Tuning a nanobody against mycothiol acetyltransferase

The starting design is a 117-residue nanobody modelled against a bacterial mycothiol acetyltransferase, with its third binding loop, CDR3, making most of the contact. All structures and binding changes here come from computer prediction, not from lab measurement.

Target sequence: MGREVVIRKATITDAEGKGYVHYHSWNETYTGLIDQEYLDSRSLKKCIESAKNYPQNTYVAIVDNKVIGFSCYLKARDEDLKDAGEINAIYILKDYYGLGIGKRLMDVCYNELSEYSMISLWVLKSNKHAIDFYEHLGFAKDGKEKEIKISEKTKLNEIRMVLDKFR

Starting nanobody: QVQLQESGGGLVQPGGSLRLSCAASGSSISDYVVGWYRQAPGKQREPVAISDAGGETSYAEPVKGRFTISRDNAQNKVYLQMNSLKPEDTAVYYCWLYNELLGDLSWGQGTQVTVSS

Co-folded model of the target and the binder:
Amino acid sequence: MGREVVIRKATITDAEGKGYVHYHSWNETYTGLIDQEYLDSRSLKKCIESAKNYPQNTYVAIVDNKVIGFSCYLKARDEDLKDAGEINAIYILKDYYGLGIGKRLMDVCYNELSEYSMISLWVLKSNKHAIDFYEHLGFAKDGKEKEIKISEKTKLNEIRMVLDKFR
Amino acid sequence: QVQLQESGGGLVQPGGSLRLSCAASGSSISDYVVGWYRQAPGKQREPVAISDAGGETSYAEPVKGRFTISRDNAQNKVYLQMNSLKPEDTAVYYCWLYNELLGDLSWGQGTQVTVSS
């Protein structure tokens, strides 16, 4: 029985841990997929500061009193989706992959979004690992794409995936 | 890099109203959590109102029912309608944006609101 994993709603006291995971897991996820200059410009201190200012709509995964993953949810941002929730972040430290934590972080978001008939997310088009993960959970690409400029030199190409909870 | 500029502050009598505006440039706000903080003299900056990217809003207890946050994603602006103003609302008001994807937070320069006879 390895370590116990606890999944629960975040509070402001989890903000430092969320910022830590966001910083490290984001860089782990996107190395090789976006330009290294942008990745090198990110700051742990800024990620922690940001998490302290918006702790809402977040679940954390905890092992040995340490935040090692999180997920975030909201009402869908996209106006073409009329009755949808959205999962707009899910990150897990690489050392904790393969333990079913990703599915558990998604499941708590499904519960929070239970009033909606559909759940949506956006994922980097080149992130095959994440796309495969979402497809195994029943998400499917719906043909929407967008480009997000994150610096003068760097743009992210994202695709939308949806889960219709009644089909 | 997002740049934020607040406007609409000023001097107002108790019971009056003001509408603050925050213009964003450099990126679309449609994917951002947006909000307002305020800082009274000698006090720490405190949250006032938040609108998440999905349109859900929340308010600090002292301003509930009196203040309304809104956003216009097409014009890249955030607003704070402040009604029934009280002397304790006197502060510098700061617009801010948070991007969950990037883990990034941006602040405006602030606009002074003074509620006084």
């Amino acid at each position: 029985m390895g370590r116990e994993v606890v999944i629960r709603k975040a509070t402001i006291t989890d903000a430092e841990g969320k910022g830590y995971v966001h910083y490290h897991s984001w860089n782990e996820t996107y190395t090789g997929l976006i330009d290294q200059e942008y990745l090198d410009s990110r700051s742990l201190k800024k990620c922690i500061e940001s998490a302290k200012n918006y702790p809402q709509n977040t679940y954390v995964a905890i092992v040995d009193n340490k935040v090692i993953g999180f997920s975030c949810y909201l009402k869908a941002r996209d106006e073409d989706l009329k009755d949808a929730g959205e999962i707009n972040a899910i990150y897990i430290l690489k050392d904790y992959y393969g333990l079913g934590i990703g599915k558990r972080l998604m499941d708590v978001c499904y519960n929070e979004l239970s009033e909606y008939s559909m759940i949506s997310l956006w994922v980097l088009k080149s992130n095959k690992h994440a796309i495969d993960f979402y497809e195994h959970l029943g998400f499917a690409k719906d043909g929407k794409e967008k480009e997000i400029k994150i610096s003068e030199k760097t743009k992210l190409n994202e695709i939308r995936m949806v889960l219709d909870k009644f089909r | 890099q997002v740049q934020l500029q607040e406007s609409g502050g000023g001097l107002v009598q108790p019971g009056g109203s003001l509408r603050l505006s925050c213009a964003a440039s450099g990126s679309s706000i449609s994917d951002y959590v947006v909000g307002w903080y305020r800082q009274a003299p000698g006090k720490q900056r405190e949250p006032v109102a938040i609108s998440d990217a999905g349109g859900e809003t929340s308010y600090a207890e002292p301003v509930k029912g009196r203040f309304t946050i809104s956003r216009d994603n097409a014009q890249n602006k955030v607003y704070l309608q402040m009604n029934s103003l009280k002397p304790e609302d006197t502060a510098v008001y700061y617009c801010w944006l948070y991007n969950e994807l990037l883990g990034d937070l941006s602040w405006g320069q602030g606009t002074q609101v003074t509620v006084s006879s």

Residues are numbered sequentially along each chain, not by an antibody scheme. The backbone of CDR3 residues E100, L101 and G103 hydrogen-bonds to the target's H22, W26 and S50. The nanobody's E100 also forms a salt bridge with target K18, and its L102 rests on target W26 and I150. Nanobody residues V33, I50, W96 and Y98 gather around the target's Y54, while D31 in CDR1 pairs with the target's R77 and K146. Each variant is built on the running best and compared with it.

The first variant is L101F/L102P, in CDR3, where L101 makes backbone hydrogen bonds to target H22 and W26, and L102 lies against target W26 and I150. Predicted binding is reduced. The nanobody sits differently, with F101 against target K18, Y54, C72 and A89, and the P102 backbone bonded to target R77 and N88. A bulky ring beside a rigid proline may not suit the original loop shape.

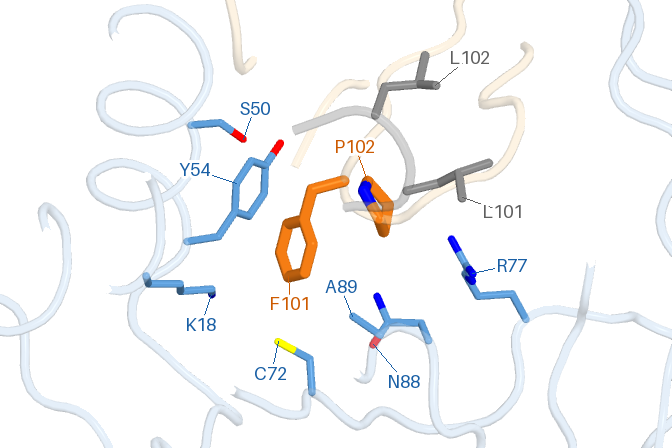
L101F/L102P near target K18, Y54, R77 and N88, with old side chains in gray, new ones in orange and target residues in blue. Dashes in these pictures mark polar contacts in a single prediction; only those that persist from model to model count as bonds in the text.

A53Q/D104N changes a CDR2 alanine that touches target R77 and a CDR3 aspartate that only grazes target S50. The modelled interface deteriorates. Q53 reaches target L74 as well as R77, and N104 stays at the margin, so the contacts offer no clear explanation.

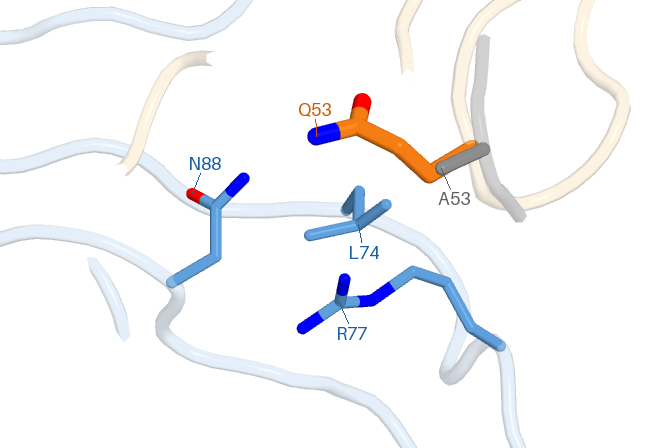
A53Q beside target L74, R77 and N88.

A53V/W96Y puts a branched side chain on that same position by target R77 and replaces the CDR3 tryptophan that leans on target Y54. Computed binding goes down sharply. The nanobody can no longer be placed reliably, which leaves no new contacts to read, and either swap could be responsible.

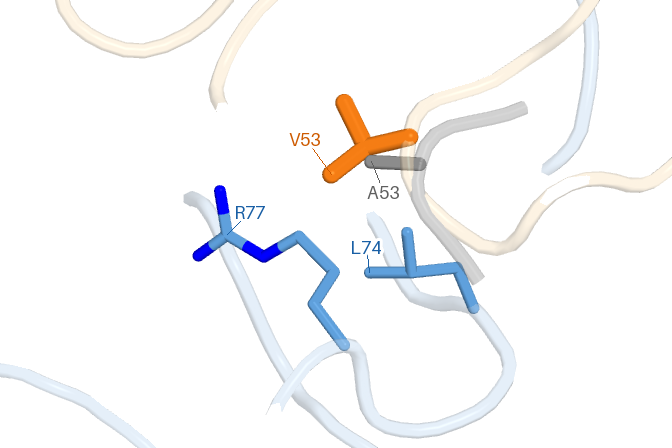
The A53V site with target L74 and R77.

In E56P/L101M, the old CDR2 glutamate just brushes target K75, and the leucine's backbone holds target H22 and W26. The modelled interaction gets weaker. P56 settles against K75, and M101 keeps the backbone bonds while touching target W26 and L156. Elsewhere, the nanobody's E100 leaves target A89 and its L105 loses a backbone bond to target S50, so a shift in CDR3 may outweigh the local gains.

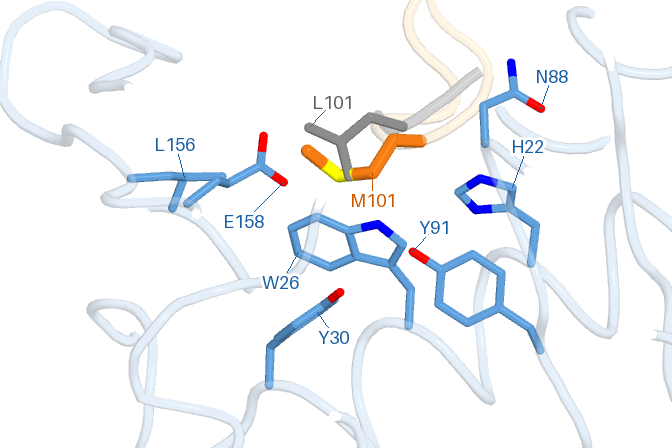
L101M among target H22, W26 and L156.

E100Q/L102F neutralizes the glutamate paired with target K18 and enlarges the leucine on target W26 and I150. This reduces predicted binding. F102 adds contacts with target L156 and R42, and Q100 hydrogen-bonds to target N88, but the salt bridge is gone. Losing that charge pair is a plausible cost, though the two swaps are not separated.

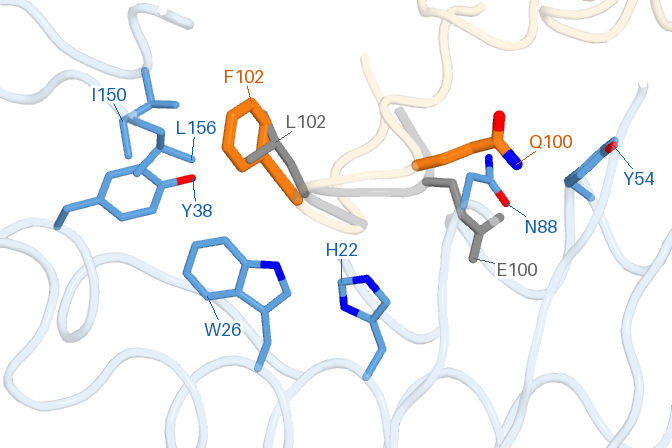
E100Q/L102F with target H22, W26, N88, I150 and L156.

A53P is a single swap of the CDR2 alanine that rests on target R77. Predicted binding is improved, and this variant becomes the running best. P53 touches target L74 and R77, while the nanobody's D52 gains packing and a hydrogen bond with target Y54, and its S58 bonds to target Q56. Glutamine also reached L74, so the likelier benefit is that proline's restricted backbone positions its neighbours well.

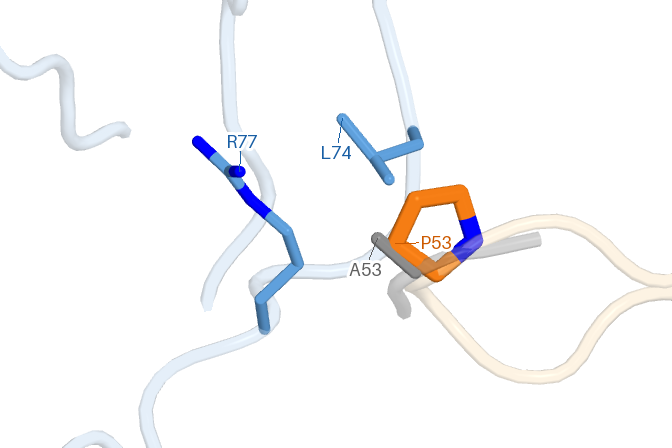
A53P next to target L74 and R77.

With P53 in place, W96Q/L101G trims two hydrophobic CDR3 residues. W96 now lies against target N53, and L101 touches target L156 while its backbone bonds to H22 and W26. The modelled interface deteriorates badly. Q96 hydrogen-bonds to target N53 and Y54, and the G101 backbone to target W26 and Y91, but the nanobody's D31 loses its salt bridge and D52 lets go of target Y54. The new polar bonds probably cannot make up for less buried surface and a floppier loop.

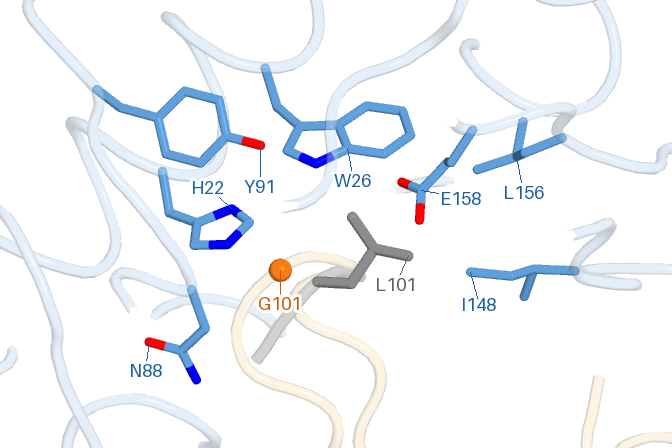
L101G amid target H22, W26, Y91 and L156.

D52L/L101V replaces the CDR2 aspartate that hydrogen-bonds to target Y54 and N57, and shortens the leucine by target H22, W26 and L156. Predicted binding is greatly reduced, and no dependable arrangement of the complex emerges. Leucine cannot make aspartate's side-chain hydrogen bonds, and valine branches close to a backbone that the interface uses. Either could matter.

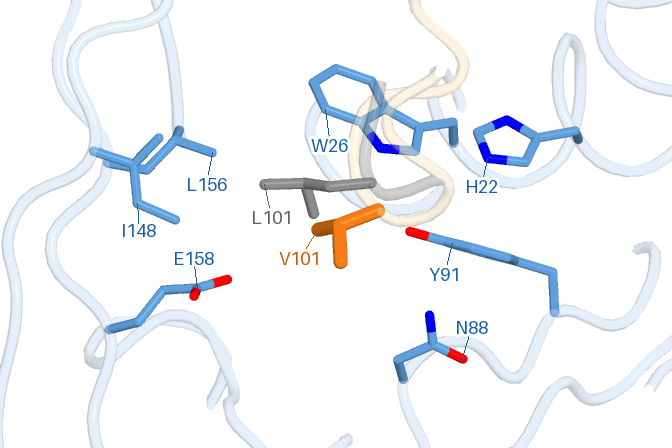
The L101V site with target H22, W26 and L156.

V33M/E56Q lengthens the CDR1 valine on target Y54 and uncharges a CDR2 glutamate that skims target N57. The modelled interaction gets much weaker, with the nanobody's position left uncertain. Methionine might crowd the space around target Y54, but there is no trustworthy structure to confirm it.

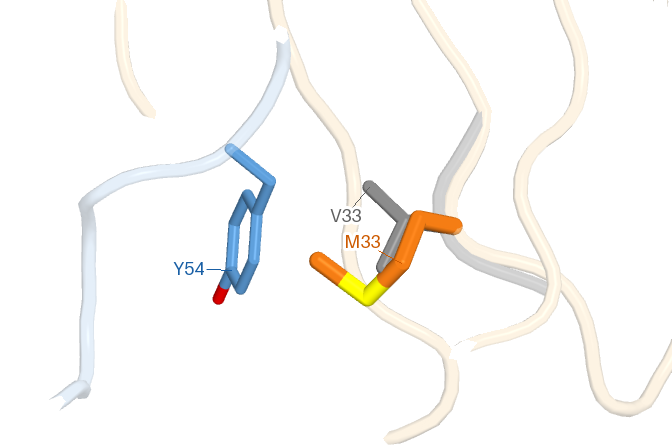
The V33M site and target Y54.

Both swaps in G54S/S58P fall in CDR2, where G54 sits at the edge of target L74, K75 and R77, and S58 hydrogen-bonds to target Q56. Computed binding drops steeply. S54 meets target K75, but P58 has no lasting contact and the nanobody's D52 loses its bond to target N57. Removing a glycine and adding a proline both restrict the backbone, perhaps in ways this loop cannot accommodate.

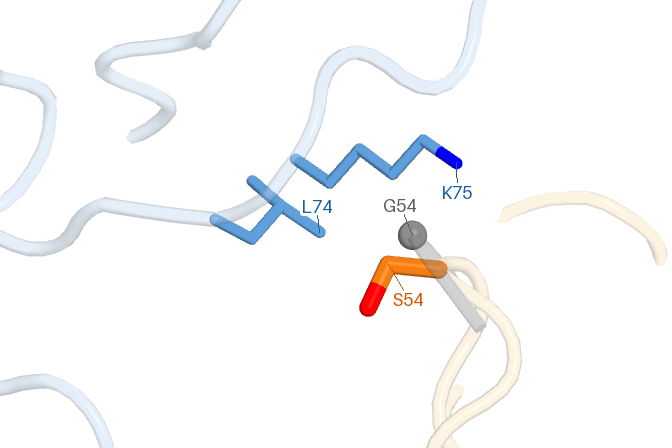
G54S beside target L74 and K75.

D31W/V33P alters CDR1, exchanging the aspartate paired with target R77 and the valine on target Y54. The modelled interface improves, and both swaps join A53P in the running best. W31 gives up the salt bridge but lies against target R77 and D78, with a backbone bond to R77, and P33 keeps the contact with target Y54. The broad ring or a stiffer loop could be helping, and this variant alone cannot say which.

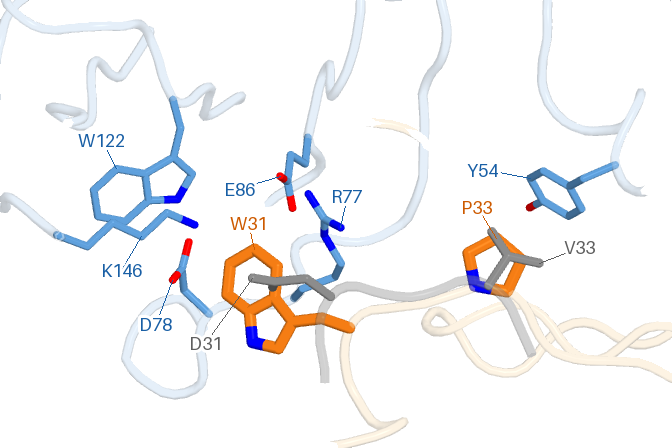
D31W/V33P with target Y54, R77, D78 and W122.

L105F changes a CDR3 leucine that touches target S50 and N53 and bonds to S50 through its backbone. Computed binding goes down. F105 keeps those contacts, but the nanobody's W96 loses its hold on target N53, which suggests that the larger ring disturbs nearby packing.

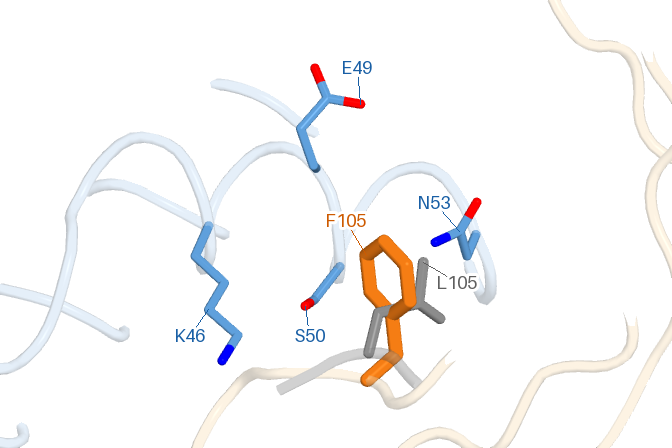
L105F near target E49, S50 and N53.

L101Y/L105F combines that swap beside target S50 and N53 with a tyrosine in place of the leucine at target H22, W26 and L156. The result is a weaker modelled interaction. Y101 trades those partners for target Y38, K146 and I148. The nanobody's D104 gains a salt bridge to target K46, but its E100 and F105 lose their backbone bonds to target H22 and S50, respectively. As in the first variant, an aromatic ring at position 101 may be pulling the loop off its anchors.

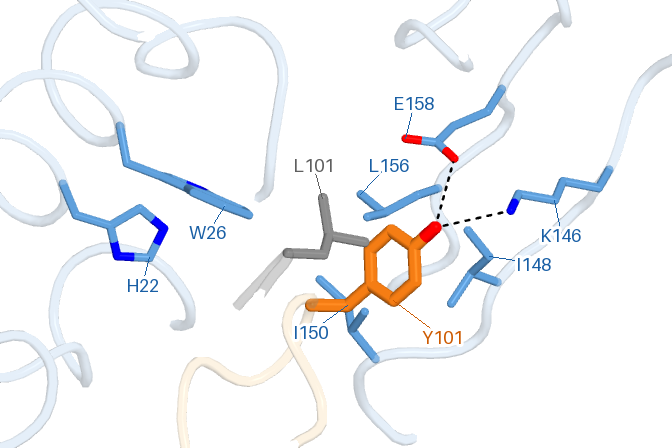
L101Y among target H22, W26, K146 and I148.

N99S/L105E changes a CDR3 asparagine with no consistent target contact and puts a charge in place of the leucine on target S50 and N53. Computed binding goes up, and both swaps are carried forward. E105 loses the backbone bond to target S50 but still touches it, and hydrogen-bonds to target N53, despite lying near the like-charged target E49. The nanobody's E100 also regains target A89. A polar side chain may suit this polar helix surface, or S99 may help by shaping the loop.

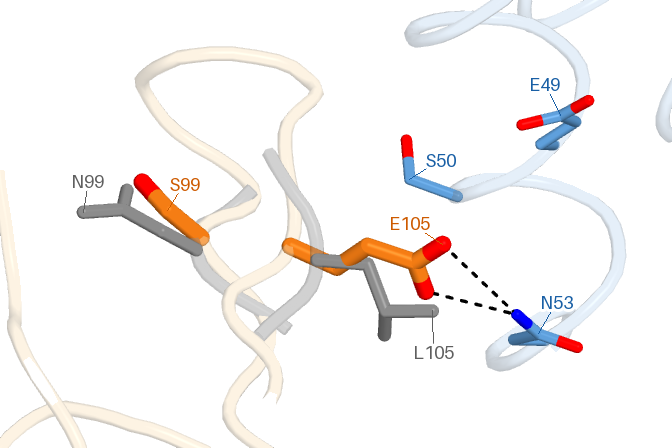
N99S/L105E with target E49, S50 and N53.

Y98M/G103N replaces the CDR3 tyrosine against target S50 and Y54 and the glycine whose backbone bonds to target H22 and S50. Predicted binding is reduced. M98 keeps the tyrosine's partners, while N103 presses on target H22 and C47, bonding to C47 but no longer to H22. The nanobody's E100 loses its salt bridge with target K18, and its D52 loses the hydrogen bond to target Y54. Fitting a side chain at position 103 may displace the loop, although M98 could contribute.

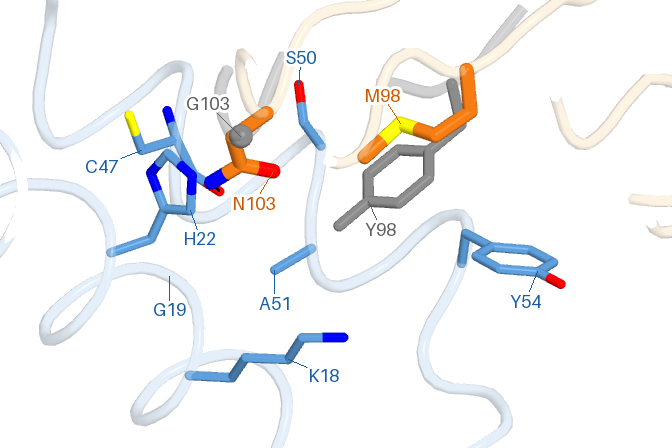
Y98M/G103N near target H22, C47, S50 and Y54.

W31D/E56T restores aspartate where the tryptophan now lies against target R77, D78 and W122, and changes a CDR2 glutamate that has no persistent partner. Predicted binding is essentially unchanged, and the running best stays. D31 keeps the backbone bond to target R77 without the ring's packing, and T56 remains unengaged. Neither side chain appears to matter much, unless their effects cancel.

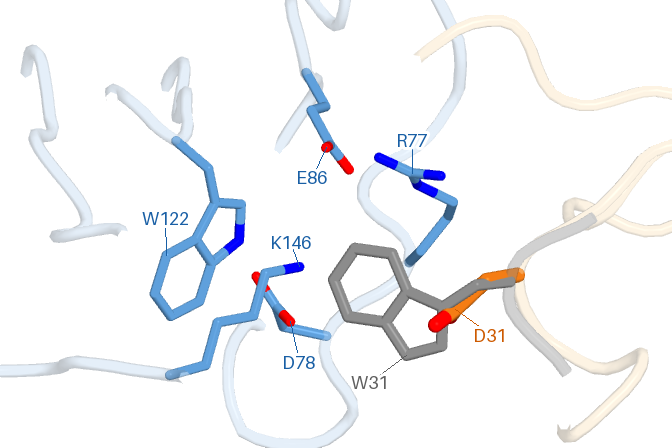
W31D, from W31D/E56T, with target R77, D78 and W122.

W31D alone removes the same ring from target R77, D78 and W122. Computed binding holds about level, so the running best keeps W31. The backbone bond to target R77 again survives. The tryptophan's packing thus seems dispensable, which points to V33P as the likelier source of the earlier CDR1 gain, although that swap is never tested by itself.

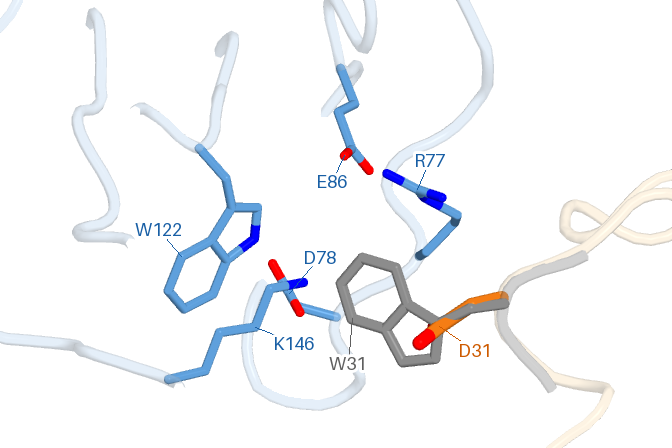
The single swap W31D beside target R77, D78 and W122.

The best design overall carries D31W/V33P/A53P/N99S/L105E. Its predicted binding is greatly improved over the start, and its interface is modelled with confidence.

Final nanobody: QVQLQESGGGLVQPGGSLRLSCAASGSSISWYPVGWYRQAPGKQREPVAISDPGGETSYAEPVKGRFTISRDNAQNKVYLQMNSLKPEDTAVYYCWLYSELLGDESWGQGTQVTVSS

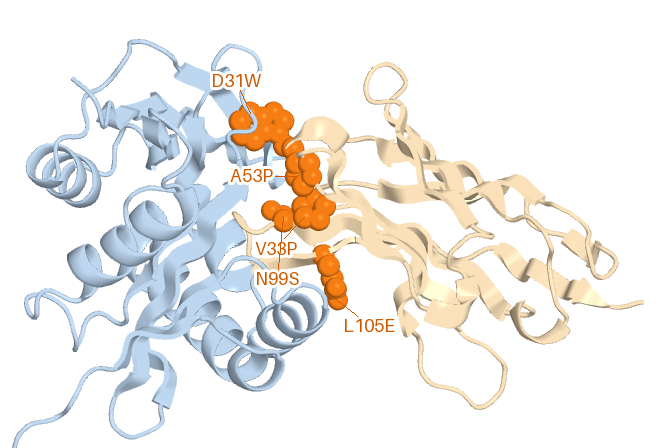
The whole final complex, with the target in pale blue, the nanobody in pale orange and the side chains that differ from the start as orange spheres.

Against this target, the predictions favor a CDR3 whose backbone stays bonded to target H22, W26 and S50. On the nanobody, that goes with a glutamate at 100 to pair with target K18, leucines at 101 and 102 for the hydrophobic surface of target W26, I148, I150 and L156, and a glycine at 103. Every variant that alters one of these fares worse, though each carries two swaps. At nanobody position 105, a glutamate that can hydrogen-bond to target N53 is favored when paired with S99.

The other centre of the interface is target Y54, where the predictions favor the nanobody's aromatic W96 and Y98, a hydrogen-bonding D52 and a compact P33. Proline at nanobody position 53, against target L74 and R77, is the one swap shown to raise predicted binding alone, while position 31 accepts either tryptophan or aspartate. The predictions argue against phenylalanine at 105 and, less directly, against aromatic or smaller residues at 101, a long side chain at 33 and replacing the glycine at 54. Proline is no general remedy either, since variants that place it at 56, 58 or 102 all lower computed binding. Extra contacts often bring no predicted gain, especially when they cost the hydrogen bonds and salt bridge that anchor CDR3.